Scientist: The surface our minibinder covers is a mostly helical patch on a PF13356 domain protein from Enterobacterales, where hydrophobic side chains lie among polar and charged ones.

The target sequence is: MALTDAKVRAAKPLDKSYKLTDGDGMHLMVHTNGSKYWRLQYRFGGKQKMLALGVYPDISLAEAREKRDAARKLIANGFDPSEKRKEVKEEQQKEFNTFEKVARDWHATNKKWSEGHSNRVLKSLEDNIFATLGKRNIVELKTCDLLEPIKAVEVSGRLEVAARLQQRVTAIMRYAVQSGLIDFTKLT

The 65-residue binder starts as: SLAAQIDEIFGLLFKFTRKKGGSEAFDEEFDAMVREFRKMPGFSPELEPLRQKFLDDYDEAKERQ

The predicted pose of the binder on its target:
């Protein structure tokens, strides 16, 4: 059954992430933290592939359907929409998708957080992460780069803060991949 | 799920990077985690290159021990 705006808006996080199917290969993935991601699953050249279409509510149900339909049109004409996006992403990537930009976009998606918790999470990233990683293009970052500021917090003796920061950095990188901003193969 | 697979790989990548930077030898706990990871079925095609790259890097690091 196709989704409605009401169902998308009302979807609540559960203990495990889950999918709500709209049709023609598209679903909304609802993460445990309440983030909602549009994804298109498709076959191309005999292989199963997945295309990230964006994040709700920045990308509405109607906009997600438009992106799905455009991608399906490319597939019907013999083109891989993932390859097309890679070309566009390469043109945009270094100035538009800094780690800080992506982290702030991710932070804005966490709408179930209290104002106080929301502010503390962002402040912690500002204080501990952004000075070293913030202006870096997210596609250039490797795992050792991501760990560097976290290890600095560990050395200062704030182990619980460091553990939480590692969880946040992981969530930010997951958001980036699911939003179609990076390819995991460059992280190592 | 894709999200769970992403979380699994990041967990291993962070542990691998920490151990490579701080120890010459991986402990049995980590080696067991990698063995279980290698057996996992149904990895998303999008993540398979990262999975293989990680396993190759781990194997190379183990050979140097």
């Amino acid at each position: 059954m196709a989704l409605t705006d009401a169902k998308v808006r009302a979807a609540k996080p559960l203990d495990k992430s889950y999918k709500l199917t709209d049709g023609d290969g598209m679903h909304l993935m609802v993460h445990t933290n309440g983030s909602k991601y549009w994804r298109l699953q498709y076959r191309f050249g005999g292989k199963q592939k997945m295309l990230a279409l964006g994040v709700y509510p920045d990308i509405s149900l109607a906009e997600a359907r438009e992106k799905r339909d455009a991608a399906r049109k490319l597939i019907a004409n013999g083109f891989d929409p993932s390859e097309k996006r890679k070309e566009v992403k390469e043109e945009q990537q270094k100035e538009f998708n800094t780690f800080e930009k992506v982290a702030r976009d991710w932070h804005a998606t966490n709408k179930k957080w209290s104002e106080g918790h929301s502010n503390r999470v962002l402040k912690s990233l500002e204080d501990n992460i952004f000075a070293t990683l913030g202006k870096r293009n997210i596609v250039e970052l490797k795992t050792c780069d991501l760990l560097e500021p976290i290890k600095a917090v560990e050395v200062s003796g704030r182990l619980e803060v460091a553990a939480r920061l590692q969880q946040r950095v992981t969530a930010i990188m997951r958001y980036a991949v699911q939003s179609g901003l990076i390819d995991f193969t460059k992280l190592t | 799920s894709l999200a769970a697979q992403i979380d699994e790989i990041f967990g291993l990548l962070f542990k691998f990077t920490r151990k490579k930077g701080g120890s010459e030898a991986f402990d049995e706990e980590f080696d067991a985690m990698v063995r279980e990871f290698r057996k996992m079925p149904g990895f998303s095609p999008e993540l398979e290159p990262l999975r293989q790259k990680f396993l190759d890097d781990y194997d190379e690091a183990k050979e140097r021990q």

How do they meet?

Colleague: All the structures and outcomes here are computed predictions, untested by experiment. The binder's first helix lays I6, F10, L13, F14 and T17 along the patch, while its D7 and R18 form salt bridges with target R174 and E154. From the third helix, L47 and L50 rest against target F184. Each design is compared with the best so far, the parent sequence.

Scientist: What does P49S do?

Colleague: The prediction is essentially unchanged. Proline and serine at this third-helix position both just graze target T185, so the interface seems to ask little of either. The mutation is not kept.

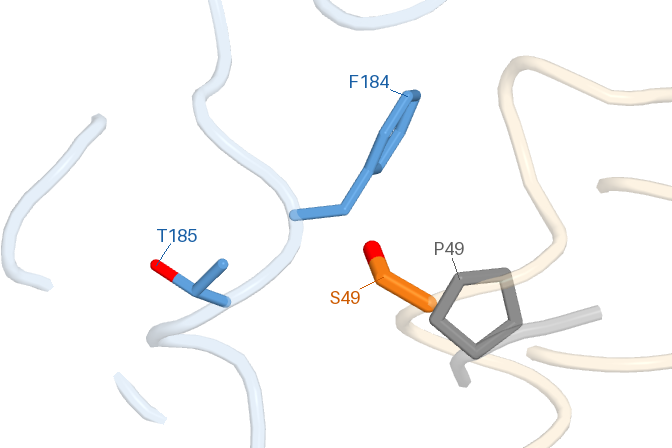
P49S is shown with the old side chain in gray, the new one in orange, and target F184 and T185 in blue. In every panel, a dashed line is a polar contact in that particular model; the description keeps to bonds found in a majority of the models.

Scientist: How about L13T/F14S/L50I/K53T?

Colleague: That design comes out far behind in the prediction. In the parent sequence, binder F14 nestles among target T143, L146, L147 and Q166, L13 meets target T188, L50 meets target F184, and K53 skims target T188. The variant cannot be placed reliably. Trading large hydrophobic groups for small polar ones probably leaves the patch poorly covered, but no single mutation can be blamed.

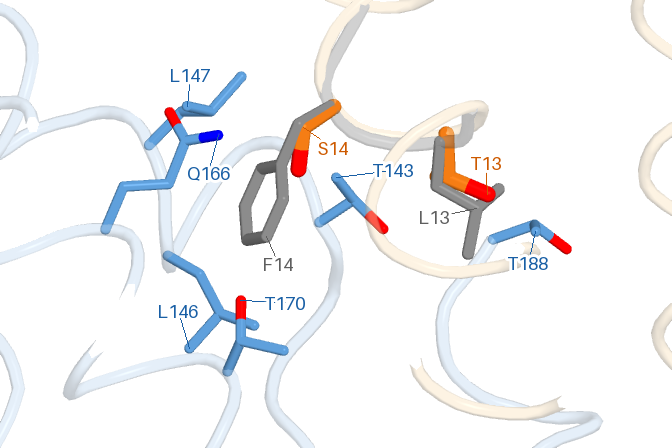
F14S and L13T are laid onto the parent's pose near target L146, L147 and T188.

Scientist: And R18Y?

Colleague: It is inferior by the score. Binder R18 lies against target L147, pairs with E154 and hydrogen-bonds to Q166. The tyrosine's contacts are uncertain, but a neutral ring cannot form that salt bridge. Arginine stays, and its long stem and charged tip appear suited to this mix of greasy and polar neighbours.

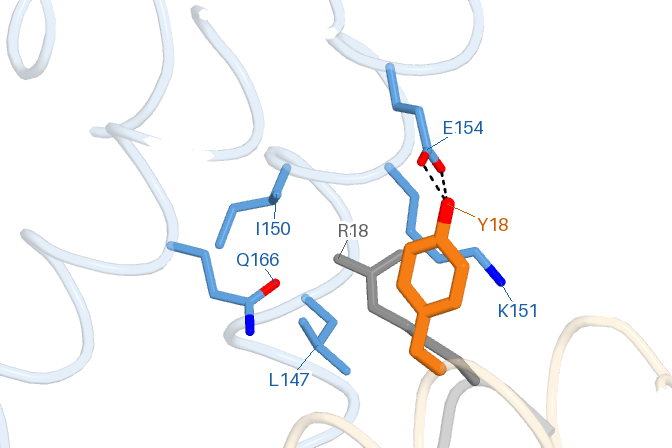
R18Y appears beside target L147, E154 and Q166.

Scientist: What happens with F14R?

Colleague: It is predicted to weaken binding greatly, and no dependable arrangement of the complex emerges. Phenylalanine covers target L146 and L147, whereas arginine would bring a charge against those leucines, which is probably costly to bury.

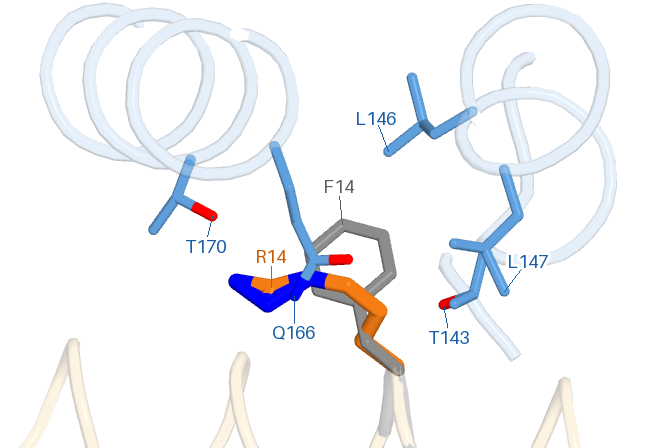
F14R is overlaid on the parent's pose among target T143, L146, L147 and Q166.

Scientist: And F14H, at the same position?

Colleague: This also falls far behind in the prediction, with its docking unresolved. Histidine retains a flat ring but is smaller and more polar. I infer that the target's leucines favor a sizeable hydrophobic partner, and that aromatic character alone is insufficient. F14 remains.

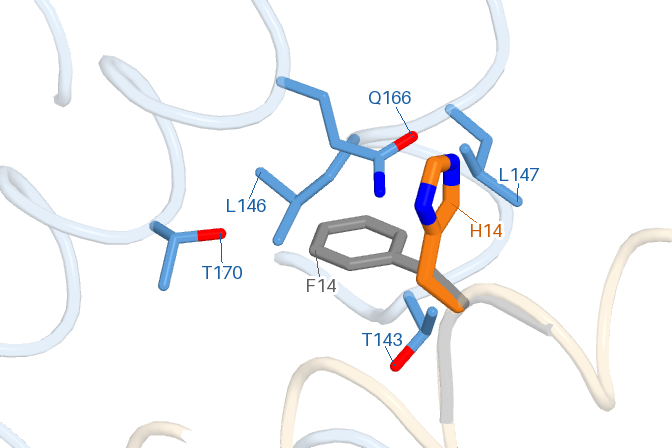
F14H is superimposed on the parent's pose beside target T143, L146, L147 and Q166.

Scientist: What comes of L13I/F14I/E46D/L47R?

Colleague: Expected affinity drops sharply, so all four are discarded. The new contacts cannot be trusted. The isoleucines put branching near the backbone, which helices tolerate less well, where the binder faces target T188, L146 and L147. Arginine replaces a leucine lying on target F184, while binder E46 has no lasting contact to lose. Several of these changes could contribute.

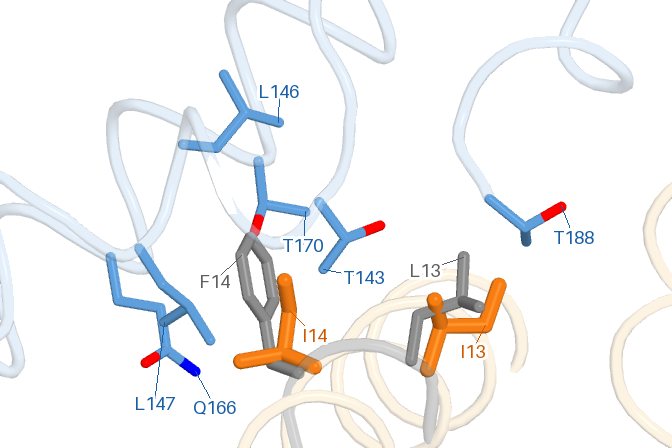
F14I and L13I are laid onto the parent's pose with target L146, L147 and T188.

Scientist: What about F10L?

Colleague: It comes out ahead in the prediction and becomes the parent sequence. Binder F10 contacts target T170, M173, F184 and L187, and leucine keeps only T170 and F184. Elsewhere, though, binder T17 gains a hydrogen bond to target T143, and binder L50 reaches target T185. A smaller side chain that is still hydrophobic may let the whole helix settle more comfortably.

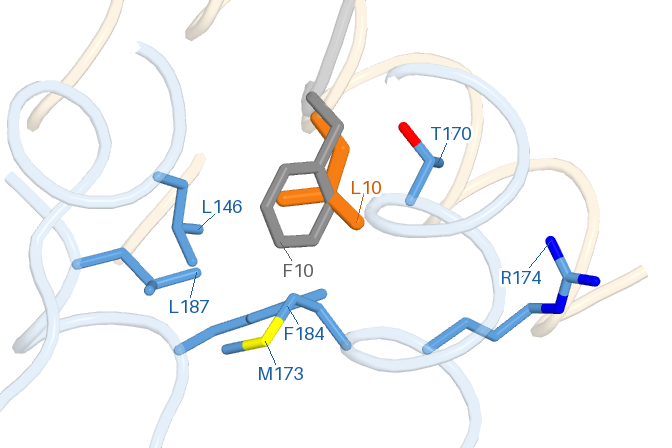
F10L is shown among target T170, M173, F184 and L187.

Scientist: How does L50A fare?

Colleague: It is far superior by the score and is carried forward with F10L. Leucine presses on target F184 and T185, while alanine rests on F184 alone. On the first helix, binder L10 adds target M173 and R174, and binder F14 shifts from target Q166 to T170. Removing bulk from the third helix plausibly lets the first seat better, so a mutation's effect can reach well beyond its own neighbours.

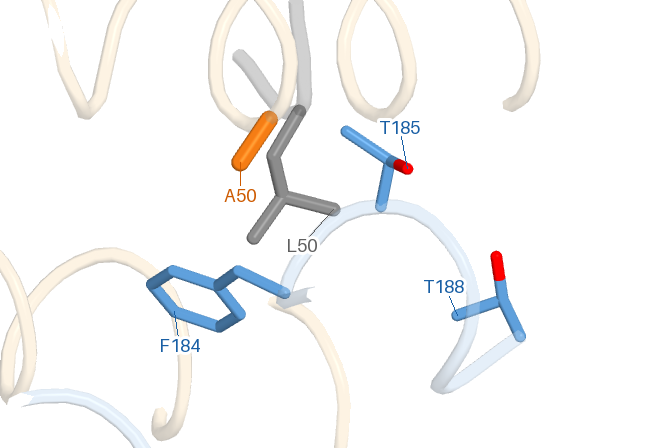
L50A appears near target F184, T185 and T188.

Scientist: And A50D?

Colleague: Predicted binding weakens greatly, so alanine stays. Aspartate retains the contact with target F184, adds T185 and even hydrogen-bonds to the T185 backbone. The likely cost is a charge partly shielded from water beside an aromatic ring, along with renewed bulk. Extra contacts need not make a better design.

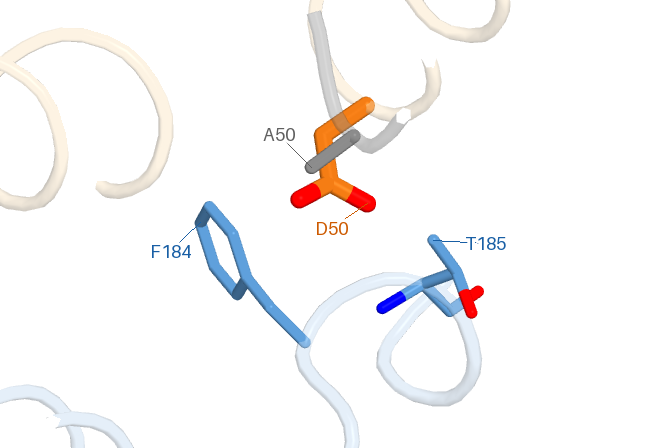
A50D is shown against target F184 and T185.

Scientist: What does A3H/I6Q/K53T/D57Q give?

Colleague: A design far inferior by the score, which is dropped. In the parent sequence, binder I6 fits against target R174, V177, Q178 and F184, and binder K53 now leans on target T185 and hydrogen-bonds to T188. Binder A3 and D57 only brush the surface. The variant's placement is uncertain. A polar glutamine in the isoleucine's partly hydrophobic niche is a reasonable suspect, though its effect is not isolated.

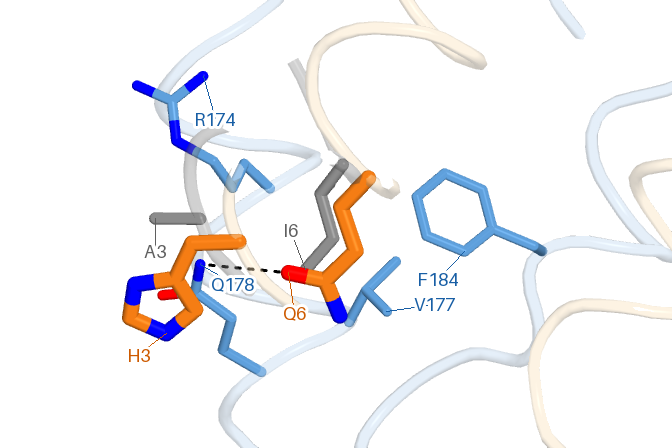
I6Q and A3H are drawn with target R174, V177, Q178 and F184.

Scientist: How about I6F/F14Y/P49D/K53N?

Colleague: Together they are expected to reduce affinity severely, and none is kept. With no convincing binding mode, I can only reason from the old contacts. Phenylalanine may crowd target V177 and F184, tyrosine brings a hydroxyl toward target L146 and L147, and aspartate adds charge near target T185. The shorter asparagine may also fail to reach target T188.

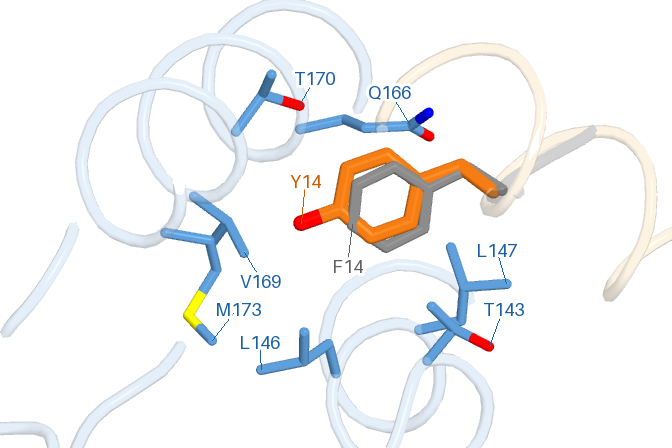
F14Y is overlaid on the parent's pose among target T143, L146, L147 and T170.

Scientist: And F14I/T17Y/A50S/K53R?

Colleague: It trails far behind in the prediction, leaving the parent sequence as it is. Where it would sit is unclear. It removes the binder's F14 ring and puts a large tyrosine where T17 fits against target T143, C144 and L147. It also adds polarity beside target F184 and alters the side chain bonded to target T188. These possible costs cannot be separated.

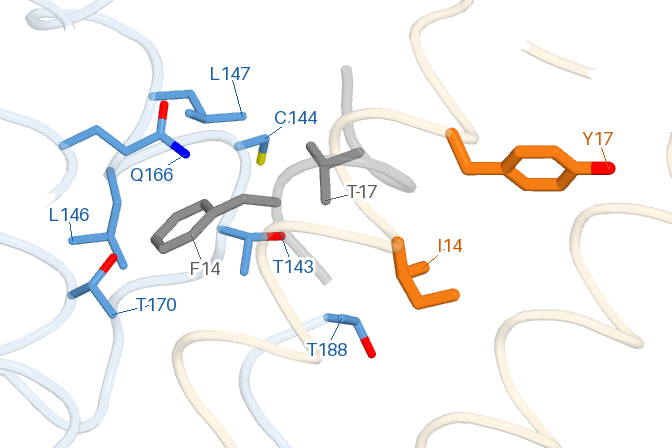
F14I and T17Y are superimposed on the parent's pose near target T143, C144, L146 and L147.

Scientist: What happens with G11N/G22D/E46R/D57L?

Colleague: This set is predicted to strengthen binding, and all four enter the parent sequence. Previously, binder G11, G22 and E46 make no persistent contact, and D57 only skims target T188. Now D22 forms a salt bridge with target K151, R46 hydrogen-bonds to the backbone of target V177, L57 rests on target T188, and N11 lightly touches target T170. Binder K53 moves its hydrogen bond from target T188 to the T185 backbone. The gain may come from engaging the rim while preserving the centre, but it belongs to the group.

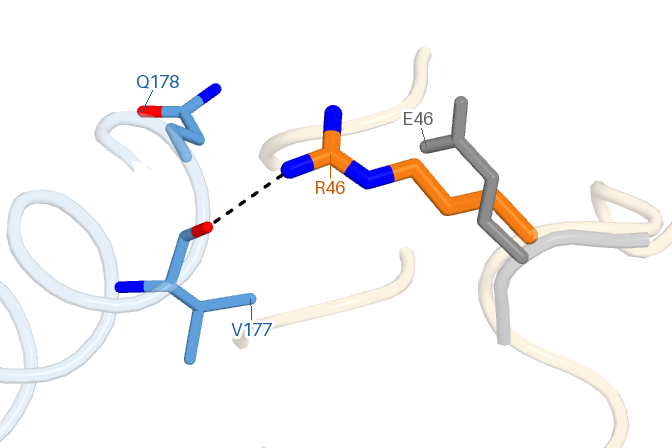
E46R is shown beside target V177 and Q178.

Scientist: What about T17I?

Colleague: It comes out behind in the prediction, so threonine stays. Isoleucine covers the same target T143, C144 and L147 but lacks the hydroxyl to bond with T143. Binder R46 also loses its backbone bond. Binder F14 regains target Q166 and binder K53 regains target T188, apparently without compensating. Threonine seems to suit this spot because it can both pack and hydrogen-bond.

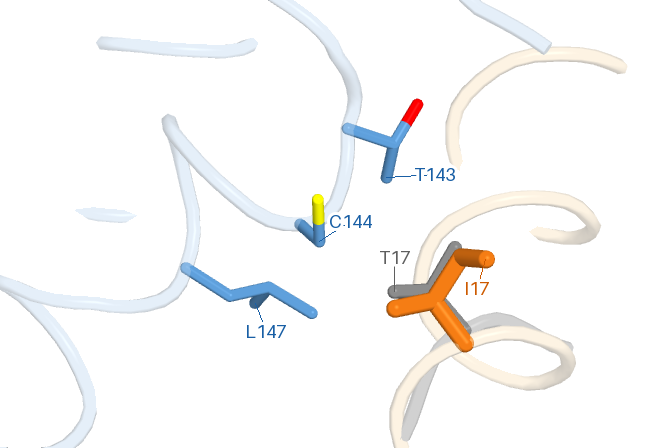
T17I appears against target T143, C144 and L147.

Scientist: And A3G?

Colleague: The two designs are about level by the score, and alanine is retained. Either residue makes only glancing contact with target R174 and Q178, suggesting that the methyl group adds little.

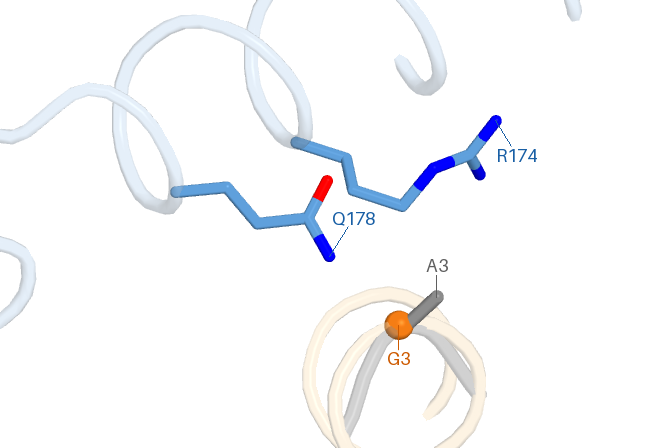
A3G is drawn near target R174 and Q178.

Scientist: Which design is best overall?

Colleague: The one carrying F10L/G11N/G22D/E46R/L50A/D57L. It comes out far ahead of the start in the prediction, with a confidently modelled interface.

Its sequence is: SLAAQIDEILNLLFKFTRKKGDSEAFDEEFDAMVREFRKMPGFSPRLEPARQKFLDLYDEAKERQ

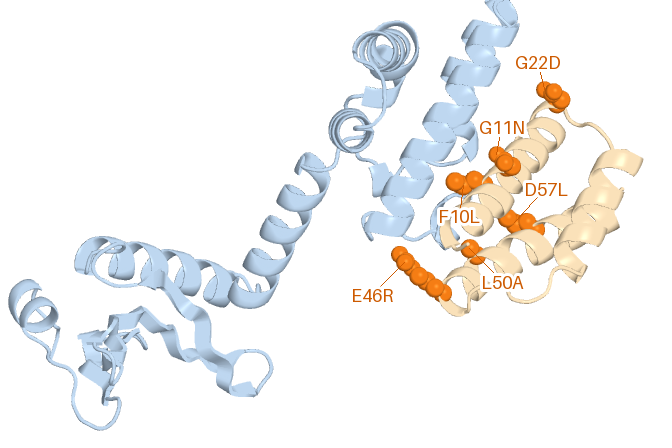
The whole final complex shows the target in pale blue and the binder in pale orange, with side chains that differ from the start as orange spheres.

Scientist: So what does this target want from a binder?

Colleague: The predictions favor a hydrophobic stripe on the binder's first helix, formed by I6, I9, L10, L13 and F14. Single mutations support phenylalanine at 14, facing target L146 and L147, and leucine over phenylalanine at 10. They also support a small alanine at 50, which joins binder L47 against target F184.

Around that centre, they favor matched polar partners: binder T17 with target T143, and binder R18 with target E154 and Q166. The binder's D7 and D22 salt bridges, R46 and K53 bonds to the target backbone, and L57 packing complete the modelled rim, though their individual worth is unknown. Positions 3 and 49 tolerate the small substitutions tried alone.

The predictions argue against charged or polar replacements at 14, bulk or negative charge at 50, and giving up the polar bonds at 17 and 18.